Antibody variants against ribosomal protein eL20

The target, large ribosomal subunit protein eL20: MKAYRASGTFRSGKRDQPFTLDLVAEDDTDAENRVFSNFGSRHGTPRRFVRIESLETINPSKSTAPVVVAHFRGSATSEEE

The starting antibody Fv, with heavy (H:) and light (L:) chains each numbered sequentially: VH: QVQLVQSGGGVVQPGRSLKLSCLASGYTFTSHDMNWVKQRPGRGLEWIGRIVGYNGRTHYNQDFKDRFTISRDKSKNTLYLQMNSLRPEDTAVYYCARSVDITGLDWGQGTLVTVSS VL: DIQMTQSPSTLSASVGDRVTITCKASENVGTRFSWYQQKPGKAPKLLIYGASSLETGVPSRFSGSGSGTDFTLTISSLQPDDFATYYCGQNYNFRWTFGQGTKVEVK

Predicted structure:
């Protein structure tokens, strides 16, 4: 599993909106599919209206996205336990 | 460590062609977009285009699209810029640049191209 | 194209000075914005990415702030190594554009 940063545009109403999305995926194909699924579930955006302009691997420590933090860092700060 | 080592520049006559090379190491070559950027002497930076790392699609600044072609050889970790029908205004330093977190660029050392008779 | 305008074009400063360079984008670029340092005969060097994140190996006296259209690079205490030309750049629309540069030179 790797950390990915996807960026591009999606149709929101009558105009295209830019996006940046950090996610966890196994490979490029999995990452691409997860991006499309995210826009389908969050925005109701059909796949044909999402354009991925860039899909890069990133160092997980450079992401603040909850899914990346949870997967790679777990509990980053020790708590009394 | 990431390294971008450029080659292929030189002095050429107007109307001729050159192919610039950018050898990448220290990272997975297809995991990052790659760019070419032009800098004329005493002038700012001008983006030429990019090749998308994961799928190899190319995108160009319209000022260069008709004469310049970006390509790569994944087996050699090498990015190319094919420059055709060269003009005196193409005299510049040309940089390859790797996308970093989509918001920044890591630059190669640059390649000087001089177009004169 | 999104135009990037830097101020000032040239800045004279002494070692120890606080230096501030601004960059204004013609459209909202969010935080898809970066700062570069370039010395004569050398390639640009990434200083700040994502508007405010310091690149590995860059001294902590460099900092970036801003989002949207107005961005600032600050050098808290100028050092001899910091005399250079600085460029801003944006990638909001996946078509990089850069400011014209700010030359920081010895007073």
């Amino acid at each position: 599993m790797k950390a990915y940063r996807a960026s591009g545009t999606f149709r929101s109403g009558k105009r295209d909106q830019p996006f940046t999305l950090d996610l966890v995926a196994e490979d490029d194909t999995d990452a691409e599919n997860r991006v499309f699924s995210n826009f389908g579930s969050r925005h109701g955006t059909p796949r044909r209206f999402v354009r991925i302009e860039s899909l890069e691997t990133i160092n997980p420590s450079k992401s603040t996205a909850p899914v990346v933090v949870a997967h790679f860092r777990g509990s980053a700060t020790s708590e009394e336990e | 460590q990431v390294q971008l080592v450029q080659s292929g520049g030189g002095v050429v006559q107007p109307g001729r062609s050159l192919k610039l090379s950018c050898l990448a190491s220290g990272y997975t070559f297809t995991s990052h977009d790659m760019n070419w950027v032009k800098q004329r002497p005493g002038r700012g930076l001008e983006w030429i285009g990019r090749i998308v790392g994961y799928n190899g699609r190319t995108h160009y600044n319209q000022d260069f699209k008709d004469r310049f072609t970006i390509s790569r050889d994944k087996s050699k970790n090498t990015l190319y810029l094919q420059m055709n029908s060269l003009r005196p205004e193409d005299t510049a330093v040309y940089y390859c640049a790797r996308s970093v977190d989509i918001t920044g660029l890591d630059w190669g050392q640059g390649t000087l191209v001089t177009v004169s008779s | 194209d999104i135009q990037m305008t830097q101020s000032p074009s040239t800045l004279s400063a002494s070692v120890g000075d606080r230096v501030t360079i601004t960059c204004k984008a013609s459209e909202n670029v969010g935080t898809r914005f970066s700062w570069y340092q370039q010395k004569p005969g050398k390639a640009p060097k990434l200083l700040i990415y994502g508007a405010s994140s310091l690149e590995t190996g860059v001294p902590s006296r460099f900092s970036g702030s801003g989002s949207g259209t107005d961005f600032t690079l600050t050098i808290s205490s100028l050092q001899p190594d910091d005399f250079a030309t600085y460029y801003c750049g944006q990638n909001y629309n996946f078509r990089w554009t850069f400011g014209q540069g700010t030359k920081v030179e010895v007073k």

All structures and effects on binding are computed, and none has been tested by experiment.

In CDR-H2, H:Tyr54 packs on the target's Asp28, Glu32, Ile52 and Leu55 and hydrogen-bonds to Glu32. In CDR-L1, L:Arg32 hydrogen-bonds to Ser7, Thr20 and the Phe19 backbone (unprefixed residues are always the target's). What do H:p.Tyr54Pro and L:p.Arg32Ser do together?

Result: By the model, this variant is much less likely to bind than the start, which remains the running best. No reliable complex emerges. Both replacements probably lack the reach of the originals, but their effects cannot be separated.

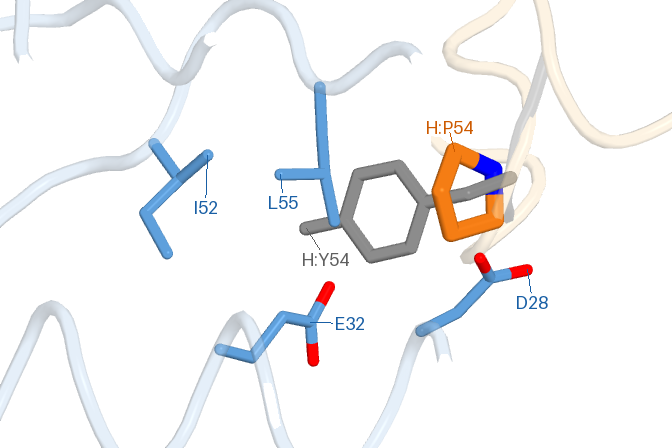
H:p.Tyr54Pro with Asp28, Glu32, Ile52 and Leu55, showing the old side chain in gray, the new in orange and target residues in blue. Dashes in these pictures mark polar contacts in a single prediction; some don't hold up in repeat predictions, and the text doesn't count them.

H:Tyr54 lies against two acidic and two hydrophobic residues. How does H:p.Tyr54Lys fare alone?

Result: Binding becomes much less likely in the model, which cannot place the antibody with confidence. Lysine complements the acids in charge, but probably cannot replace the ring's broad packing surface.

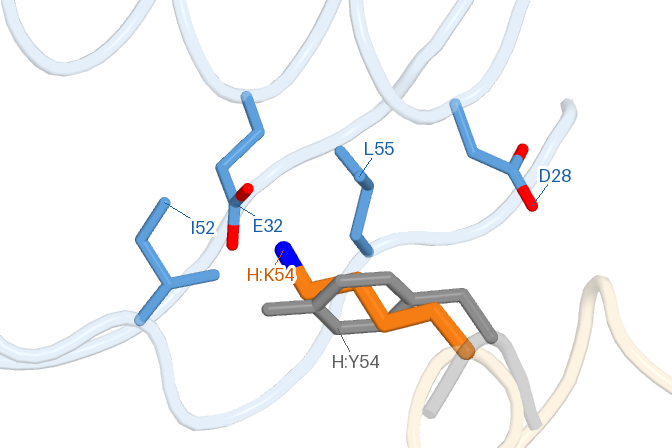
H:p.Tyr54Lys laid onto the earlier pose, with Asp28, Glu32, Ile52 and Leu55.

H:Arg50, also in CDR-H2, forms a salt bridge with Glu53 and hydrogen-bonds to its backbone. What follows from H:p.Arg50Leu with H:p.Tyr54Arg?

Result: The pair is predicted to be much less likely to bind, and its pose is uncertain. Leucine can make neither polar bond and the ring is gone, so either mutation could be responsible.

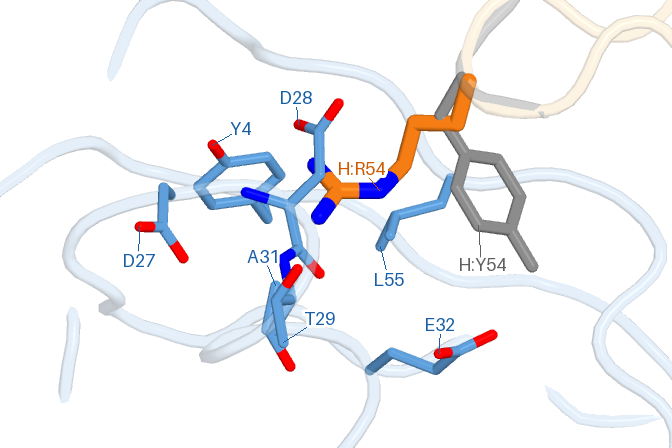
H:p.Tyr54Arg laid onto the earlier pose, with target residues including Asp28, Glu32 and Leu55.

In CDR-H1, H:Ser31 rests on the strand residue Thr57, and their backbones share a hydrogen bond. What does H:p.Ser31Thr change?

Result: The model rates this variant less likely to bind. Threonine adds a methyl group and keeps both interactions, so the contacts do not explain the decline.

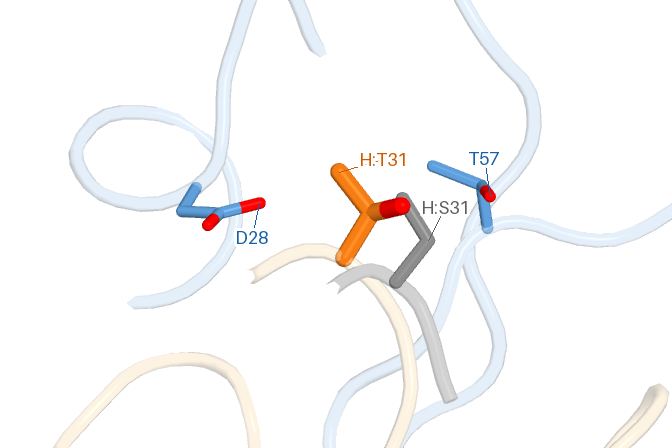
H:p.Ser31Thr with Asp28 and Thr57.

H:His59 in CDR-H2 only grazes Glu53. What is the effect of H:p.His59Phe?

Result: Binding is less likely, by the model, and the start stays the running best. Phenylalanine makes the same glancing contact, leaving no clear explanation, though a larger, nonpolar ring may be a poor neighbor for an acid.

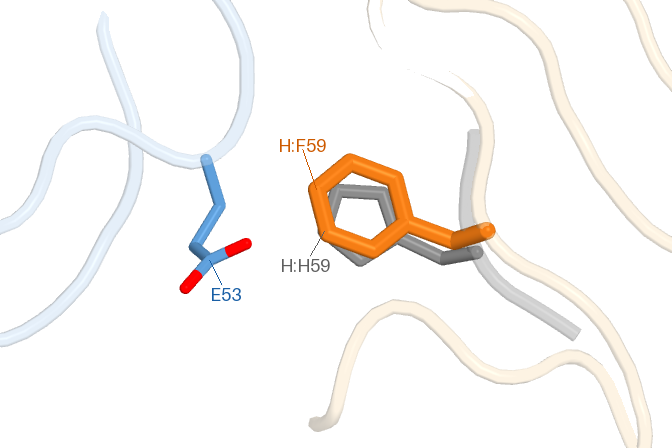
H:p.His59Phe with Glu53.

H:Asp33 in CDR-H1 hydrogen-bonds to Ser54 and makes a backbone hydrogen bond to Glu56, whose like charge lies close by. How does H:p.Asp33Glu fare with H:p.Tyr54Arg, which replaces the ring on Ile52 and Leu55?

Result: This variant is modeled as much less likely to bind, with no dependable pose. The longer acid may fit poorly, but losing the ring could be enough.

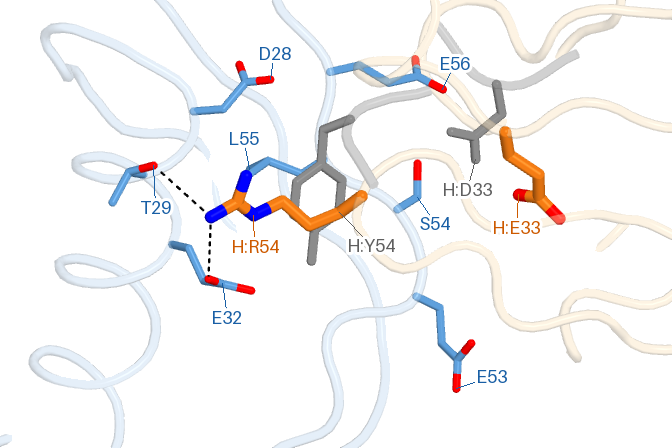
H:p.Tyr54Arg and H:p.Asp33Glu with target residues including Asp28, Glu32, Ser54 and Glu56.

L:Arg32 hydrogen-bonds to Ser7, Phe19 and Thr20, while L:Tyr92 in CDR-L3 packs on Pro18. What happens with L:p.Arg32Tyr and L:p.Tyr92Arg?

Result: The variant is more likely to bind, by the model, and becomes the running best, carrying both mutations forward. L:Tyr32 gives up the Phe19 bond, keeps those to Ser7 and Thr20, and adds packing on Ser7. L:Arg92 still rests on Pro18. In CDR-H3, H:Asp101 loses a salt bridge with Lys62 but gains a backbone hydrogen bond to Glu56 and packing on Ile58. A ring that both packs and hydrogen-bonds may suit this strand surface, though neither mutation can be credited alone.

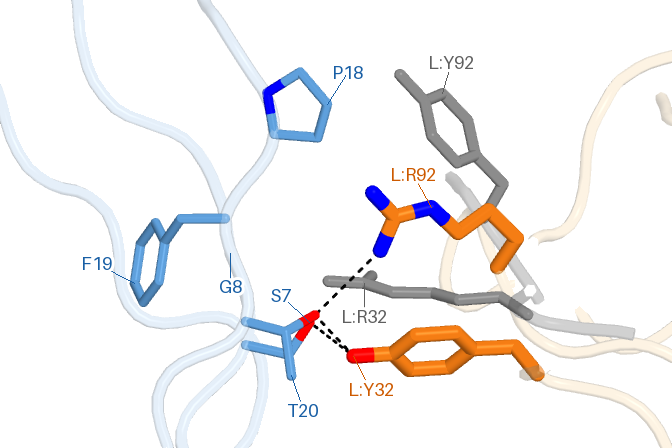
L:p.Arg32Tyr and L:p.Tyr92Arg with Ser7, Gly8, Pro18, Phe19 and Thr20.

In the running best, H:Tyr54 packs on Asp28, Ile52 and Leu55 and hydrogen-bonds to Glu32. What does H:p.Tyr54Leu do?

Result: The model finds binding much less likely and settles on no clear pose. Hydrophobicity alone seems insufficient, perhaps because branched leucine cannot cover the same surface as a flat ring.

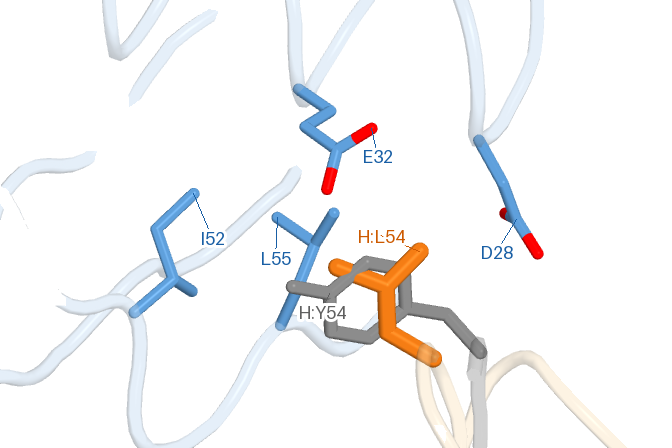
H:p.Tyr54Leu with Asp28, Glu32, Ile52 and Leu55.

And H:p.Tyr54Gln, which puts an amide in place of the side chain bonded to Glu32?

Result: It too is much less likely to bind in the model, and its placement is unresolved. Glutamine can donate a hydrogen bond, which suggests that this ability cannot stand in for the ring's packing.

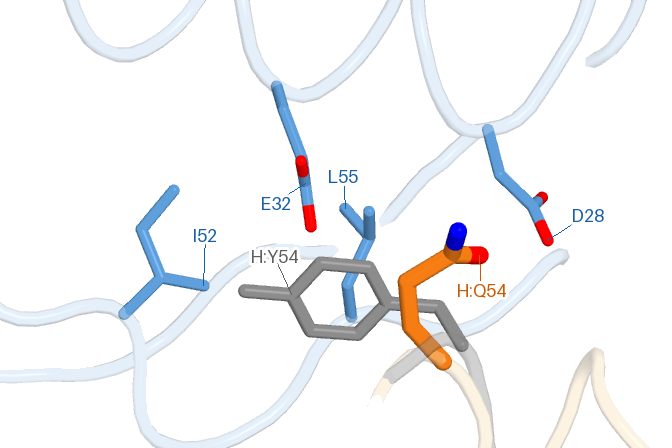
H:p.Tyr54Gln with Asp28, Glu32, Ile52 and Leu55.

The framework residue L:Tyr49 now just brushes Lys62, and L:Phe94 in CDR-L3 packs on Ser7, Gly8 and Glu53. What comes of L:p.Tyr49Arg with L:p.Phe94Asn?

Result: Predicted binding is much less likely. The antibody shifts, and neither new residue holds a stable contact. H:Ser31 loses Thr57, and the salt bridge from H:Arg50 to Glu53 breaks. Losing the ring over Gly8 may unseat the antibody, though a positive charge near Lys62 could also contribute.

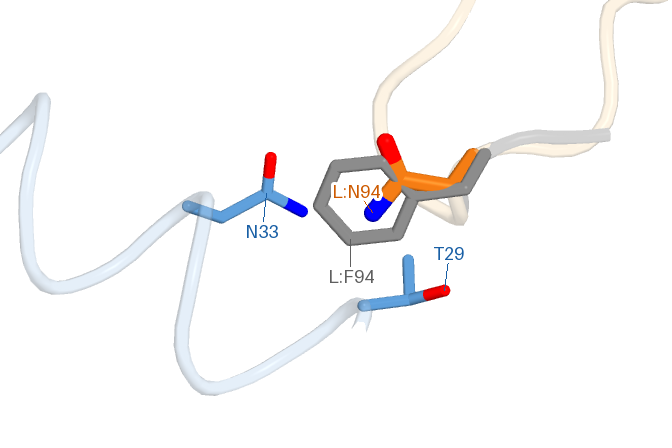
L:p.Phe94Asn with Thr29 and Asn33, the old binder laid onto the new pose.

H:Asp101 makes backbone hydrogen bonds to Arg5 and Glu56 and packs on Ile58, while H:Tyr54 covers Asp28, Ile52 and Leu55. How do H:p.Tyr54Trp and H:p.Asp101Ser fare?

Result: Together they leave the antibody much less likely to bind, by the model, with no trustworthy pose. Tryptophan may be too bulky, or serine may alter the CDR-H3 loop that presents those backbone bonds.

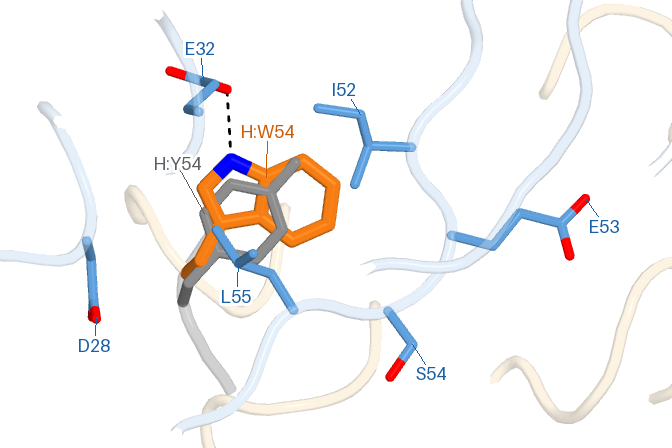
H:p.Tyr54Trp with Asp28, Glu32 and the stretch from Ile52 to Leu55.

L:Phe94 spans Ser7, Gly8 and Glu53. What does L:p.Phe94Val do on its own?

Result: The model makes this variant much less likely to bind. Valine reaches only Glu53. L:Tyr32 also loses its hold on Ser7, and H:Asp101 its bond to Glu56. Glycine has no side chain, so a broad ring can lie close over it, and this fit probably steadies the other contacts.

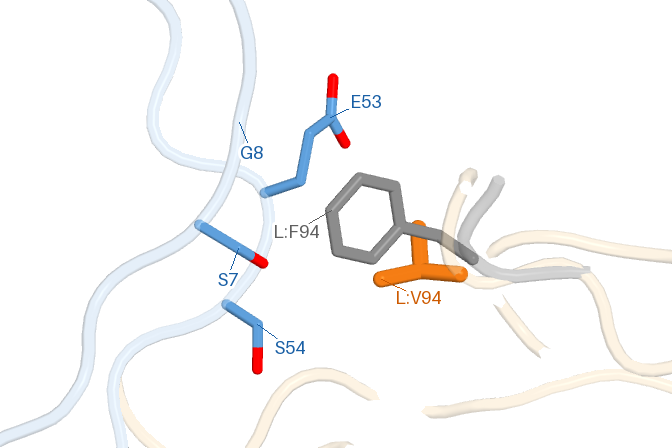
L:p.Phe94Val with Ser7, Gly8, Glu53 and Ser54.

H:Val52 in CDR-H2 makes only slight contact with Glu53, and L:Ser53 in CDR-L2 has no consistent target contact. What follows from H:p.Val52Glu and L:p.Ser53Asp?

Result: Binding is predicted to be much less likely, and no convincing complex forms. Repulsion between H:Glu52 and Glu53 is a plausible cause, but the light-chain mutation may share in it.

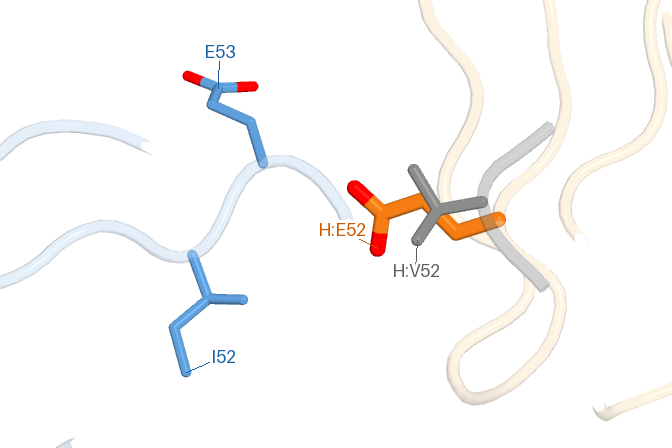
H:p.Val52Glu laid onto the earlier pose, with Ile52 and Glu53.

H:Ser31 pairs with Thr57, and H:Tyr54 adds a Glu32 hydrogen bond to its packing. What about H:p.Ser31His with H:p.Tyr54Trp?

Result: By the model, the pair is less likely to bind. H:His31 keeps both Thr57 interactions and also packs on Lys2. H:Trp54 covers Asp28, Ile52, Ser54 and Leu55 without the Glu32 bond. A different aromatic ring can apparently occupy this site, yet the added contacts bring no net gain, and which mutation costs more is unknown.

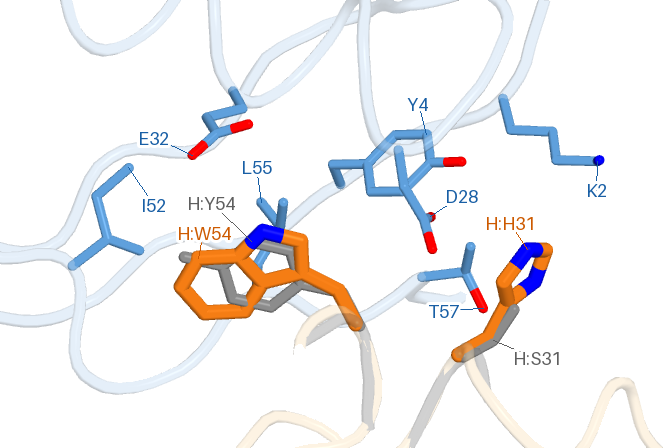
H:p.Tyr54Trp and H:p.Ser31His with target residues including Lys2, Asp28, Ile52, Leu55 and Thr57.

H:His32 in CDR-H1 lightly touches Glu56 and Thr57. What is the effect of H:p.His32Arg?

Result: This variant is much less likely to bind, according to the model. Arginine packs on Glu56, forms a salt bridge with it and hydrogen-bonds to the Thr57 backbone. However, H:Ser31 loses both Thr57 interactions, and H:Arg50 its bond to the Glu53 backbone. The long side chain seems to win its contacts by disturbing more valuable ones along the strand.

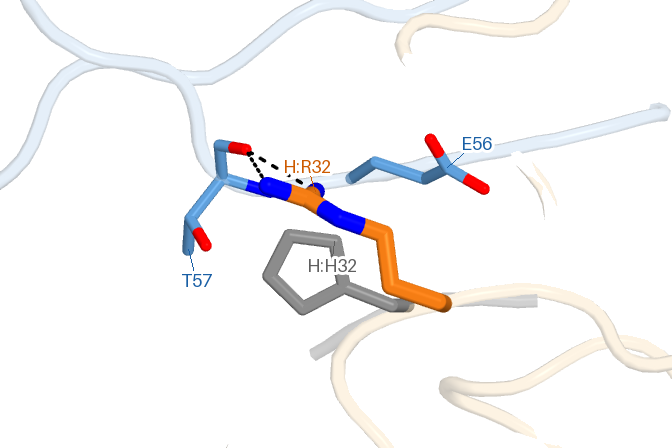
H:p.His32Arg with Glu56 and Thr57.

H:Ser99 in CDR-H3 hydrogen-bonds to Glu56. How does H:p.Ser99Tyr fare?

Result: The model judges binding much less likely and offers no secure pose. Tyrosine retains a hydroxyl but holds it much farther out, and its ring probably crowds the residues around Glu56.

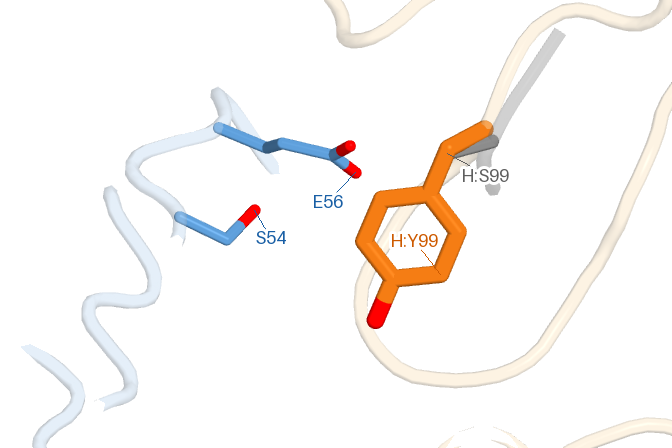
H:p.Ser99Tyr laid onto the earlier pose, with Ser54 and Glu56.

H:His59 still only grazes Glu53. What does H:p.His59Asn do?

Result: The variant is more likely to bind, by the model, and becomes the running best. Asparagine itself makes no lasting target contact, but H:Arg50 gains a hydrogen bond to Ser54, and H:Arg57 forms a salt bridge with Glu53. The smaller polar side chain may give these arginines room, which would also fit the decline with phenylalanine.

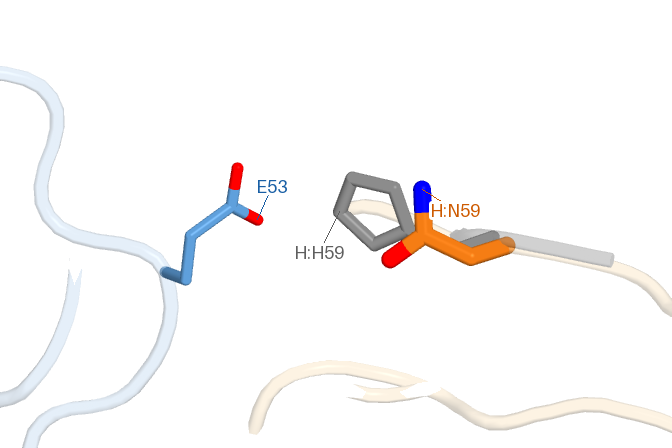
H:p.His59Asn with Glu53.

H:Ser31 pairs with Thr57, and H:Asp33 bonds to Ser54 and Glu56. What happens with H:p.Ser31His and H:p.Asp33Leu?

Result: Modeled binding becomes much less likely, and the pose is indeterminate. Leucine removes the like charge near Glu56, but its side chain cannot bond to Ser54. Since H:His31 appeared earlier in an intact complex, leucine is the likelier cause, though it is not tested alone.

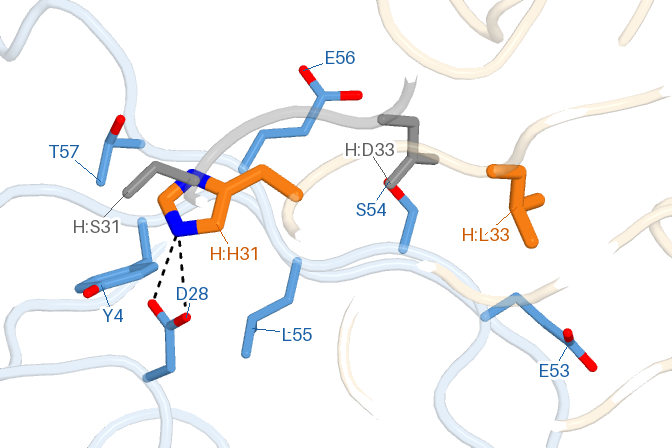
H:p.Ser31His and H:p.Asp33Leu with Tyr4, Asp28 and the stretch from Glu53 to Thr57.

The overall best carries L:p.Arg32Tyr, L:p.Tyr92Arg and H:p.His59Asn. By the model, it is much more likely to bind than the start, and its interface is predicted with confidence.

Its sequence: VH: QVQLVQSGGGVVQPGRSLKLSCLASGYTFTSHDMNWVKQRPGRGLEWIGRIVGYNGRTNYNQDFKDRFTISRDKSKNTLYLQMNSLRPEDTAVYYCARSVDITGLDWGQGTLVTVSS VL: DIQMTQSPSTLSASVGDRVTITCKASENVGTYFSWYQQKPGKAPKLLIYGASSLETGVPSRFSGSGSGTDFTLTISSLQPDDFATYYCGQNRNFRWTFGQGTKVEVK

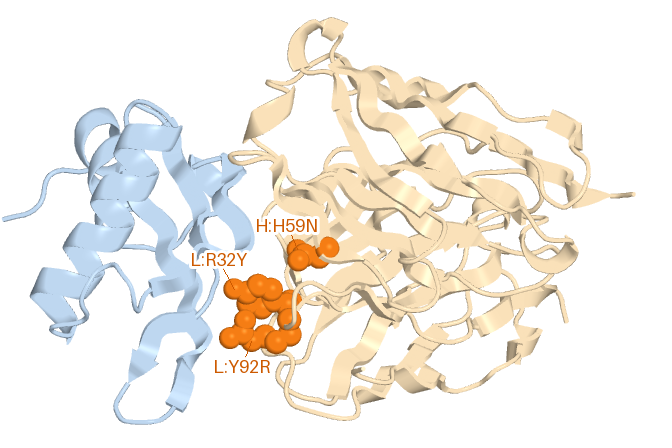
The whole final complex, with the target pale blue, the binder pale orange and side chains that differ from the start as orange spheres.

The predictions favor a binder that follows the target strand from Ile52 to Thr57, supported by two aromatic rings. Tyrosine at H:54 packs on Asp28, Ile52 and Leu55. Its Glu32 bond is absent from the final model, so the ring probably matters more than the hydroxyl. Phenylalanine at L:94 covers Ser7, Gly8 and Glu53. Nearby, the favored combination is tyrosine at L:32, bonding to Ser7 and Thr20, with arginine at L:92 on Pro18.

Along the strand, the model prefers short polar residues: H:Ser31 at Thr57, H:Asp33 at Ser54 and H:Ser99 at Glu56. H:Asp101 and H:Ile102 add backbone bonds to Glu56, with isoleucine packing on Arg5, Ser54 and Glu56. Glu53 is best met by the positive charges of H:Arg50 and H:Arg57, with a small polar residue at H:59.

The predictions argue against giving up either supporting ring, adding bulk at H:32 or H:99 and, more tentatively, placing an acid beside Glu53. They favor preserving the existing backbone hydrogen bonds over adding a salt bridge that disrupts them.